# Editing a minibinder against an Enterobacteriaceae transmembrane regulator

The binder covers a mostly helical surface, bordered by loops and a strand, on a transmembrane regulator from Enterobacteriaceae. The target sequence may represent one domain of that protein. All structures here are computer models, and every effect on binding is predicted from them rather than measured.

Target: MSQNNYLIDKRVILDCERMTLSSAGESITISESERSLLIAFYEGLFKKDDLINYVWGRKGVVVSDASYYKLINQLRGSFDKIGLKAASVVTRPRVGVLLSVSIEPLSNEDQNTALPAVAETELSMVETRHNDTIISPTQGR

Starting binder, 66 residues: DNYFFESEEYREEFIAFLREVLEEIDPELMKELVRIVRNAPLGKLRKTSNKIFDFLEVYFEKNFGQ

The predicted pose of the binder on its target:
């Protein structure tokens, strides 16, 4: 992975190398599977089979559905500990799981210097989202 | 303070999970576990669901080599 830090809900930093979530001077450790699941969400994966493959299947590990749901709830517990809402990890029965809050790369290192000032950030999110270049491209692979 | 793990929303989500993983392969176990979850007080719901996860890990390992 070429990206180490991610910003969740514009306020919690995921450090992939340290496997930590940090906010306002607090820090907690998360598991490798929780880290992988968060990155899978950033990559736009949400379907159960895609999430299971990203977290375990690529490593040749076969897991039960129980392990998958346990991981989802482990992540919710970590969210609760660091001050994110556990309900931000949203399940869709028989479909998958997605975040209802943002996850975005915190930097390329040169952008790591400062998060945008809290004021007036929401408009830039909207501008980025309209994505006049994005058509639903994706699948055709 | 909406404690998600002590909410009716979580209870119903966990019941749906039990149906998804057990209804076809062991419906009698599914019914028993659903009953346990439905009868759990909200304040013990997280602990109850965690115990069920631990049990299911052993169950799937024994029955499917997982």
């Amino acid at each position: 992975m070429s990206q180490n830090n991610y910003l969740i809900d514009k306020r919690v930093i995921l450090d992939c190398e340290r496997m930590t979530l940090s906010s306002a001077g607090e820090s907690i450790t998360i598991s490798e599977s929780e880290r992988s699941l968060l990155i899978a969400f950033y990559e736009g994966l949400f379907k159960k089979d895609d999430l299971i493959n990203y977290v375990w299947g690529r490593k040749g590990v076969v897991v039960s559905d129980a392990s998958y749901y346990k991981l989802i709830n482990q992540l919710r517990g970590s969210f609760d500990k660091i001050g994110l809402k556990a309900a931000s990890v949203v399940t869709r029965p028989r479909v998958g799981v997605l975040l209802s809050v943002s996850i975005e790369p915190l930097s390329n290192e040169d952008q790591n210097t400062a998060l945008p000032a809290v004021a007036e950030t929401e408009l830039s999110m909207v501008e980025t989202r309209h994505n006049d270049t994005i058509i639903s491209p994706t699948q055709g692979r | 303070d909406n404690y998600f793990f002590e909410s009716e929303e979580y209870r119903e989500e966990f019941i749906a999970f039990l149906r998804e993983v057990l209804e076809e392969i062991d419906p009698e176990l599914m019914k028993e576990l659903v009953r346990i979850v439905r009868n759990a007080p909200l304040g013990k719901l997280r602990k109850t669901s965690n115990k069920i996860f631990d049990f299911l890990e052993v169950y799937f390992e024994k029955n499917f080599g997982q």

Each variant is made from the parent, meaning the best design so far.

## Variant 1: F4Y

Problem: Is F4Y likely to reinforce the interaction with the target?

Solution: No, it likely undermines it severely. In the parent's opening loop, F4 rests against target R76, A86 and A87. Tyrosine yields no reliable bound model, perhaps because its hydroxyl fits poorly beside the alanines.

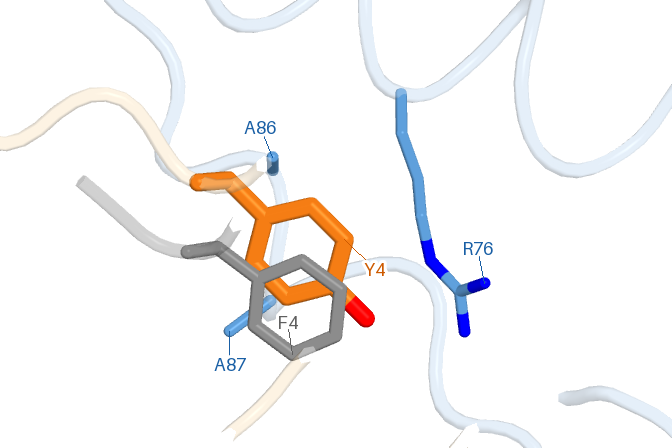
F4Y beside target R76, A86 and A87, with the old side chain gray, the new one orange and target residues blue. Throughout, dashed lines are the polar contacts of just the one model drawn; only those that persist from model to model count as bonds in the text.

## Variant 2: F17M

Problem: What is the call on F17M: keep, cut or indifferent?

Solution: Keep; predicted binding improves greatly, making this the parent. In binder helix 1, F17 touches target A66 and Y69, whereas methionine retains only Y69. Binder F5 trades target N73 for A86, and binder E57 stops packing against target K70. A flexible nonpolar chain may let the surfaces settle together better.

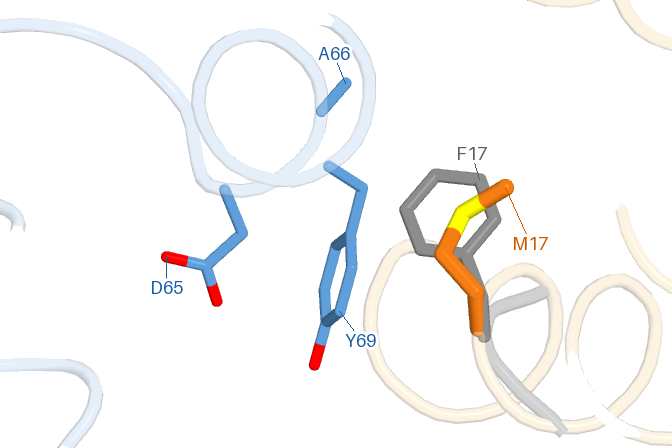
F17M beside target D65, A66 and Y69.

## Variant 3: E13K/D54N

Problem: Following E13K/D54N, how does the binder compare with the parent?

Solution: It is predicted to bind far worse. The parent's E13 (helix 1) and D54 (helix 3) form salt bridges with target R76 and K70, respectively. The variant cannot be placed confidently. Reversing one charge and removing the other probably breaks these pairings, though neither edit is isolated.

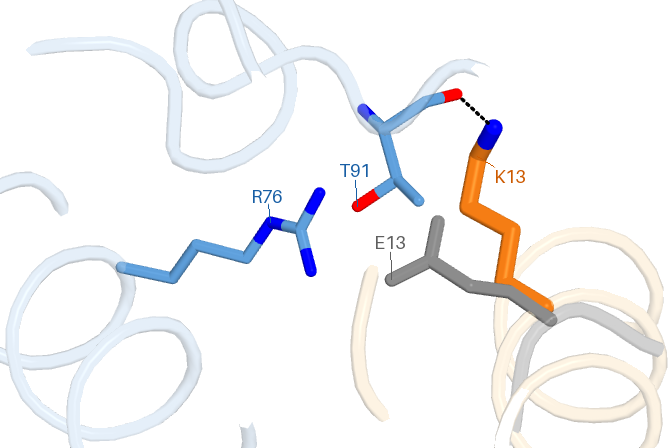
E13K beside target R76 and T91.

## Variant 4: V21I

Problem: Is binding gained or reduced with V21I?

Solution: Reduced, the prediction says. Both side chains reach from helix 1 to target D65, A66 and Y69, so the contacts do not explain the loss.

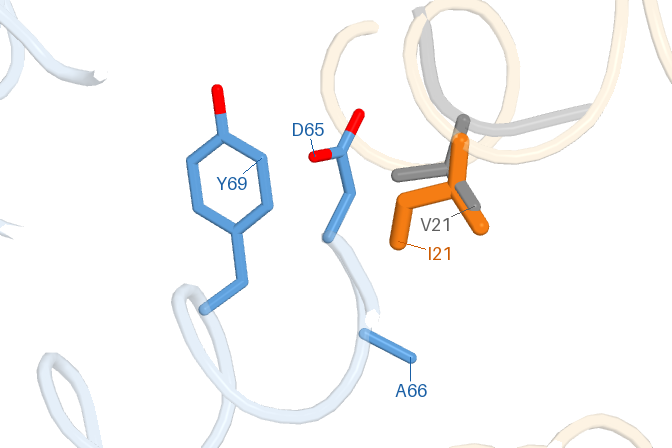
V21I beside target D65, A66 and Y69.

## Variant 5: F4I

Problem: Is it correct that F4I outperforms the parent?

Solution: No; it is predicted to underperform by a wide margin. Isoleucine keeps target A86 and A87 but misses R76, while binder F5 loses target A86. The loop may need a flat ring to lie against the arginine.

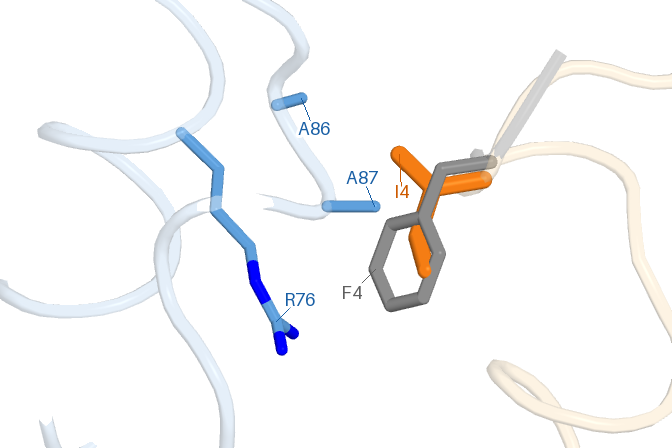
F4I beside target R76, A86 and A87.

## Variant 6: F5N

Problem: Is the interaction likely to be reinforced by F5N?

Solution: No, it is likely much weakened. The binder's loop residue F5 covers target R76, G77 and A86, whereas asparagine only grazes N73. The small polar group presumably buries much less surface.

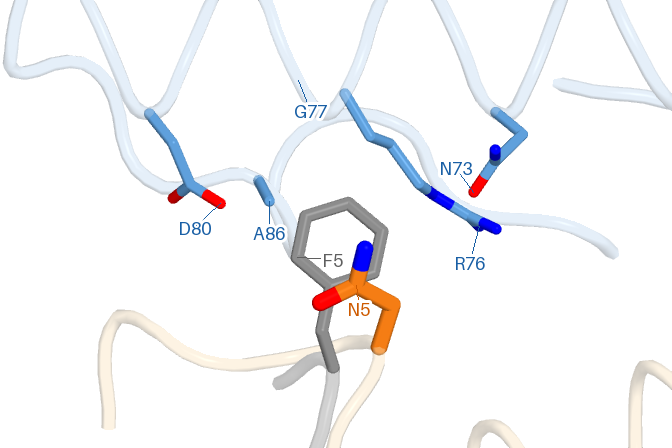
F5N beside target N73, R76, G77, D80 and A86.

## Variant 7: E13Q/Q66V

Problem: Keep, cut or indifferent for E13Q/Q66V?

Solution: Indifferent; predicted binding is about flat, and the parent stays. Binder Q13 replaces the salt bridge to target R76 with a hydrogen bond and loses T91. At the binder's tail, V66 adds target V62 to V63 and S64. The effects could be small or could cancel.

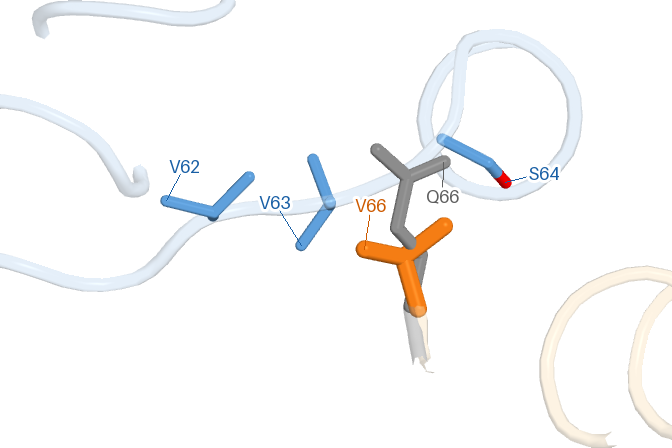
Q66V beside target V62, V63 and S64.

## Variant 8: Y10F/A40V

Problem: How does Y10F/A40V compare with the parent?

Solution: It is predicted to bind better and becomes the parent. In helix 1, Y10 hydrogen-bonds to target N73, which F10 merely brushes. Binder loop position 40 has no lasting target contact before or after. The contacts explain neither the gain nor which edit supplies it.

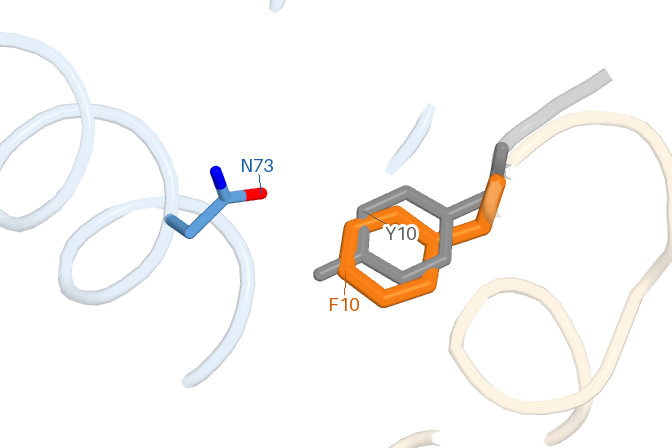
Y10F beside target N73.

## Variant 9: E13Q/F53E

Problem: Does E13Q/F53E gain or reduce binding?

Solution: Predicted binding is sharply reduced, with no dependable bound arrangement. In the parent, E13 pairs with target R76, and F53 in helix 3 lies against target Y69, K70 and N73. Losing a salt bridge while putting charge in a packed site is plausibly costly, but the edits are not separated.

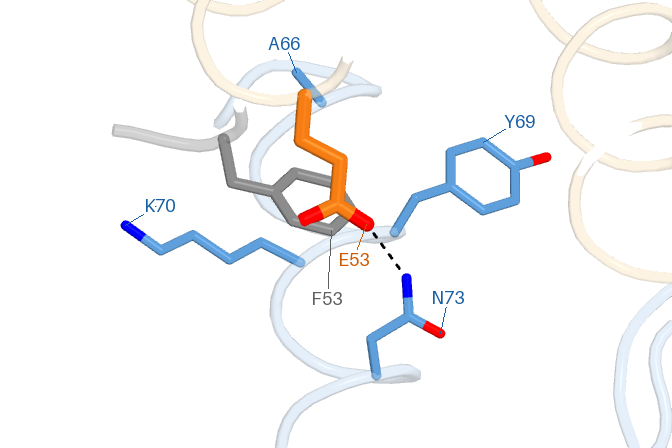
F53E beside target A66, Y69, K70 and N73.

## Variant 10: F4I/F5I

Problem: Is it fair to say F4I/F5I outperforms the parent?

Solution: No; its predicted binding falls far short. The parent's loop rings cover target R76, G77, A86 and A87, and without them the binder's placement is uncertain. Branched side chains seem poor substitutes, consistent with F4I alone.

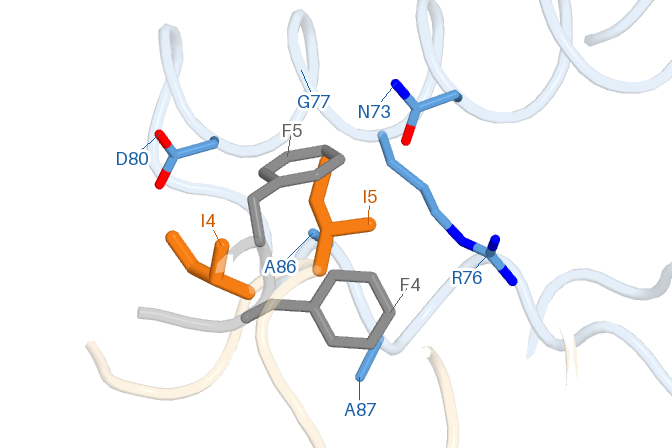
F4I/F5I beside target N73, R76, G77, D80, A86 and A87.

## Variant 11: F53L

Problem: Is F53L likely to strengthen the interaction?

Solution: No, it likely weakens it greatly. Leucine keeps target Y69 and K70 but loses N73. Binder E20 and L56 lose packing against target Y69 and A66, respectively, although binder E57 gains contacts with target S67 and K70. The larger ring may help seat both helices.

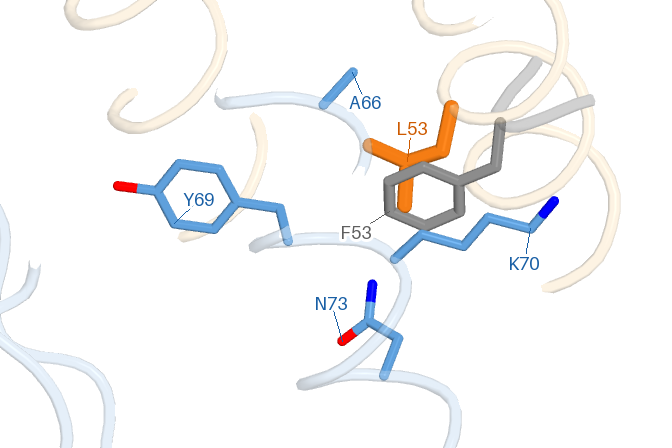
F53L beside target A66, Y69, K70 and N73.

## Variant 12: E20D

Problem: What is the call on E20D: keep, cut or indifferent?

Solution: Keep; computed binding improves, and this becomes the parent. Aspartate in helix 1 preserves the salt bridge to target K48 and hydrogen bond to Y69, and remains near the like-charged D65. It adds a salt bridge and packing with target R94. Binder E13 and M17 now reach target P93, and M17 also meets T91, suggesting that the shorter acid draws the helix closer.

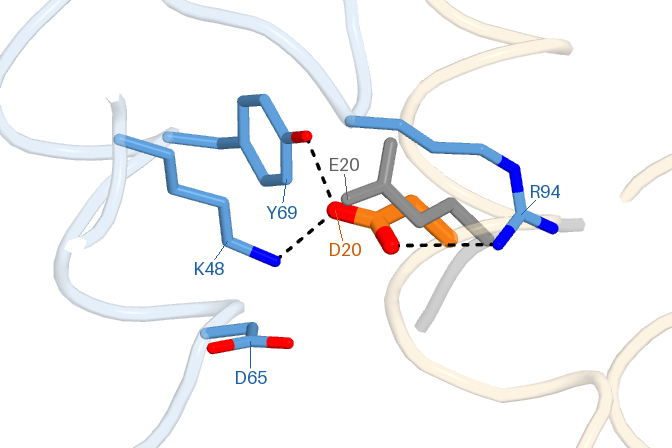
E20D beside target K48, D65, Y69 and R94.

## Variant 13: M17Q

Problem: Following M17Q, how does binding compare with the parent's?

Solution: It is expected to be far worse. Glutamine keeps target Y69 and hydrogen-bonds to N73 but gives up T91 and P93, and binder E13 also loses P93. A polar amide apparently cannot replace methionine's nonpolar packing.

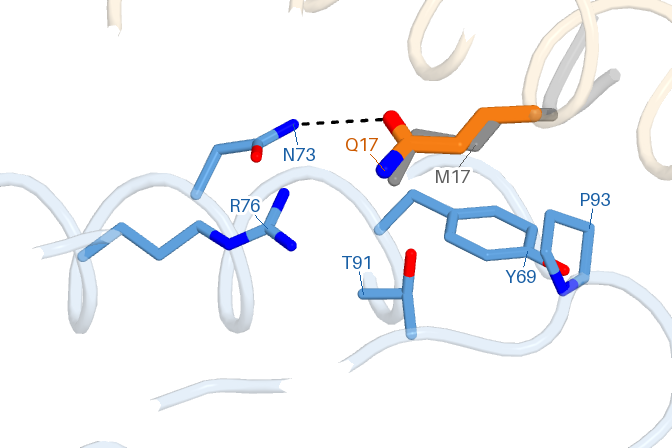
M17Q beside target Y69, N73, R76, T91 and P93.

## Variant 14: E24G/I25V

Problem: Is binding gained or reduced with E24G/I25V?

Solution: Reduced, as modelled. Neither helix 1 position consistently touches the target before or after, so contacts offer no explanation. Glycine might loosen the helix, or valine might weaken internal packing.

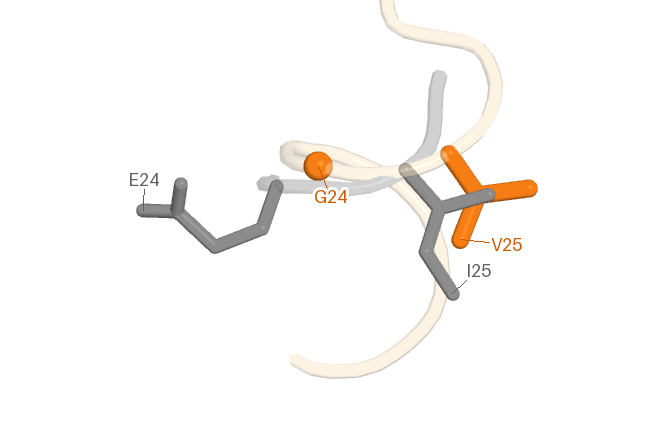
E24G/I25V, with no target residue near enough to draw.

## Variant 15: F4Q/R19D

Problem: Is it correct that F4Q/R19D outperforms the parent?

Solution: No; it is predicted to underperform badly. Binder Q4 keeps target A86 and A87 but loses R76. In helix 1, D19 retains a backbone hydrogen bond to target R94 and adds a salt bridge. Binder F10 and L56 lose target N73 and A66, respectively. Lost packing may outweigh the new charge pair, though neither edit is tested alone.

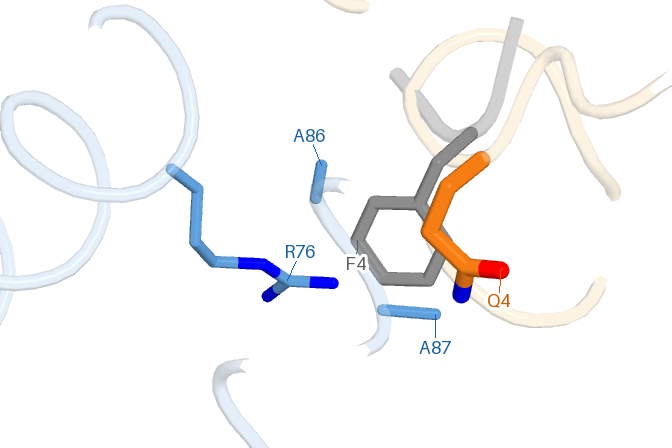
F4Q beside target R76, A86 and A87.

## Variant 16: D20S

Problem: Is D20S likely to reinforce the interaction?

Solution: No, it likely undermines it. Serine only skims target Y69 and lacks the salt bridges to K48 and R94, a probable cause. Binder E13 and A16 also lose target P93, and binder M17 loses target T91.

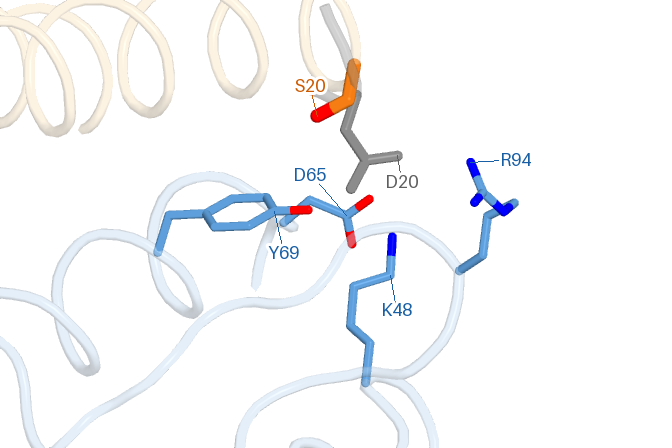
D20S beside target K48, D65, Y69 and R94.

## Variant 17: D20N

Problem: Keep, cut or indifferent for D20N?

Solution: Cut; predicted binding worsens greatly. Asparagine still hydrogen-bonds to target Y69 but loses the same salt bridges and neighbouring packing as serine. Its resemblance to aspartate suggests that charge is what matters. The contacts do not explain why it fares worse than serine.

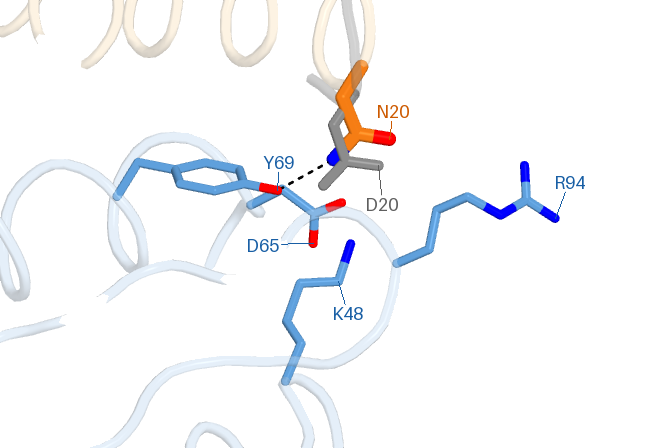
D20N beside target K48, D65, Y69 and R94.

## What this target wants

The best design carries Y10F/F17M/E20D/A40V and is predicted to bind far better than the start.

Final binder: DNYFFESEEFREEFIAMLRDVLEEIDPELMKELVRIVRNVPLGKLRKTSNKIFDFLEVYFEKNFGQ

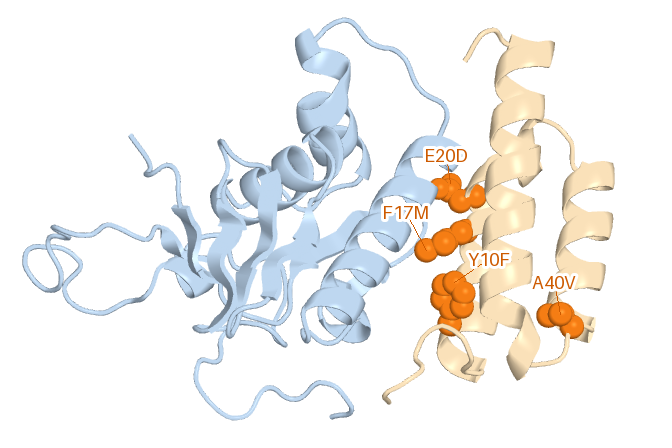
The final complex, with the target pale blue, the binder pale orange and side chains that differ from the start as orange spheres.

The predictions favor phenylalanine at binder positions 4 and 5, against the target patch around R76 and A86, and at binder position 53, against target Y69, K70 and N73. In helix 1, they favor flexible, nonpolar methionine at 17, a short acid at 20 between target K48 and R94, and valine over isoleucine at 21. Support for Y10F/A40V, and for keeping binder acids at 13 and 54 opposite target R76 and K70, comes only from paired edits.

The predictions disfavor replacing those phenylalanines with smaller or more polar residues, even tyrosine at binder position 4. They also argue against glutamine at 17, a neutral residue at 20, and E24G/I25V, which lowers predicted binding despite having no steady contact with the target.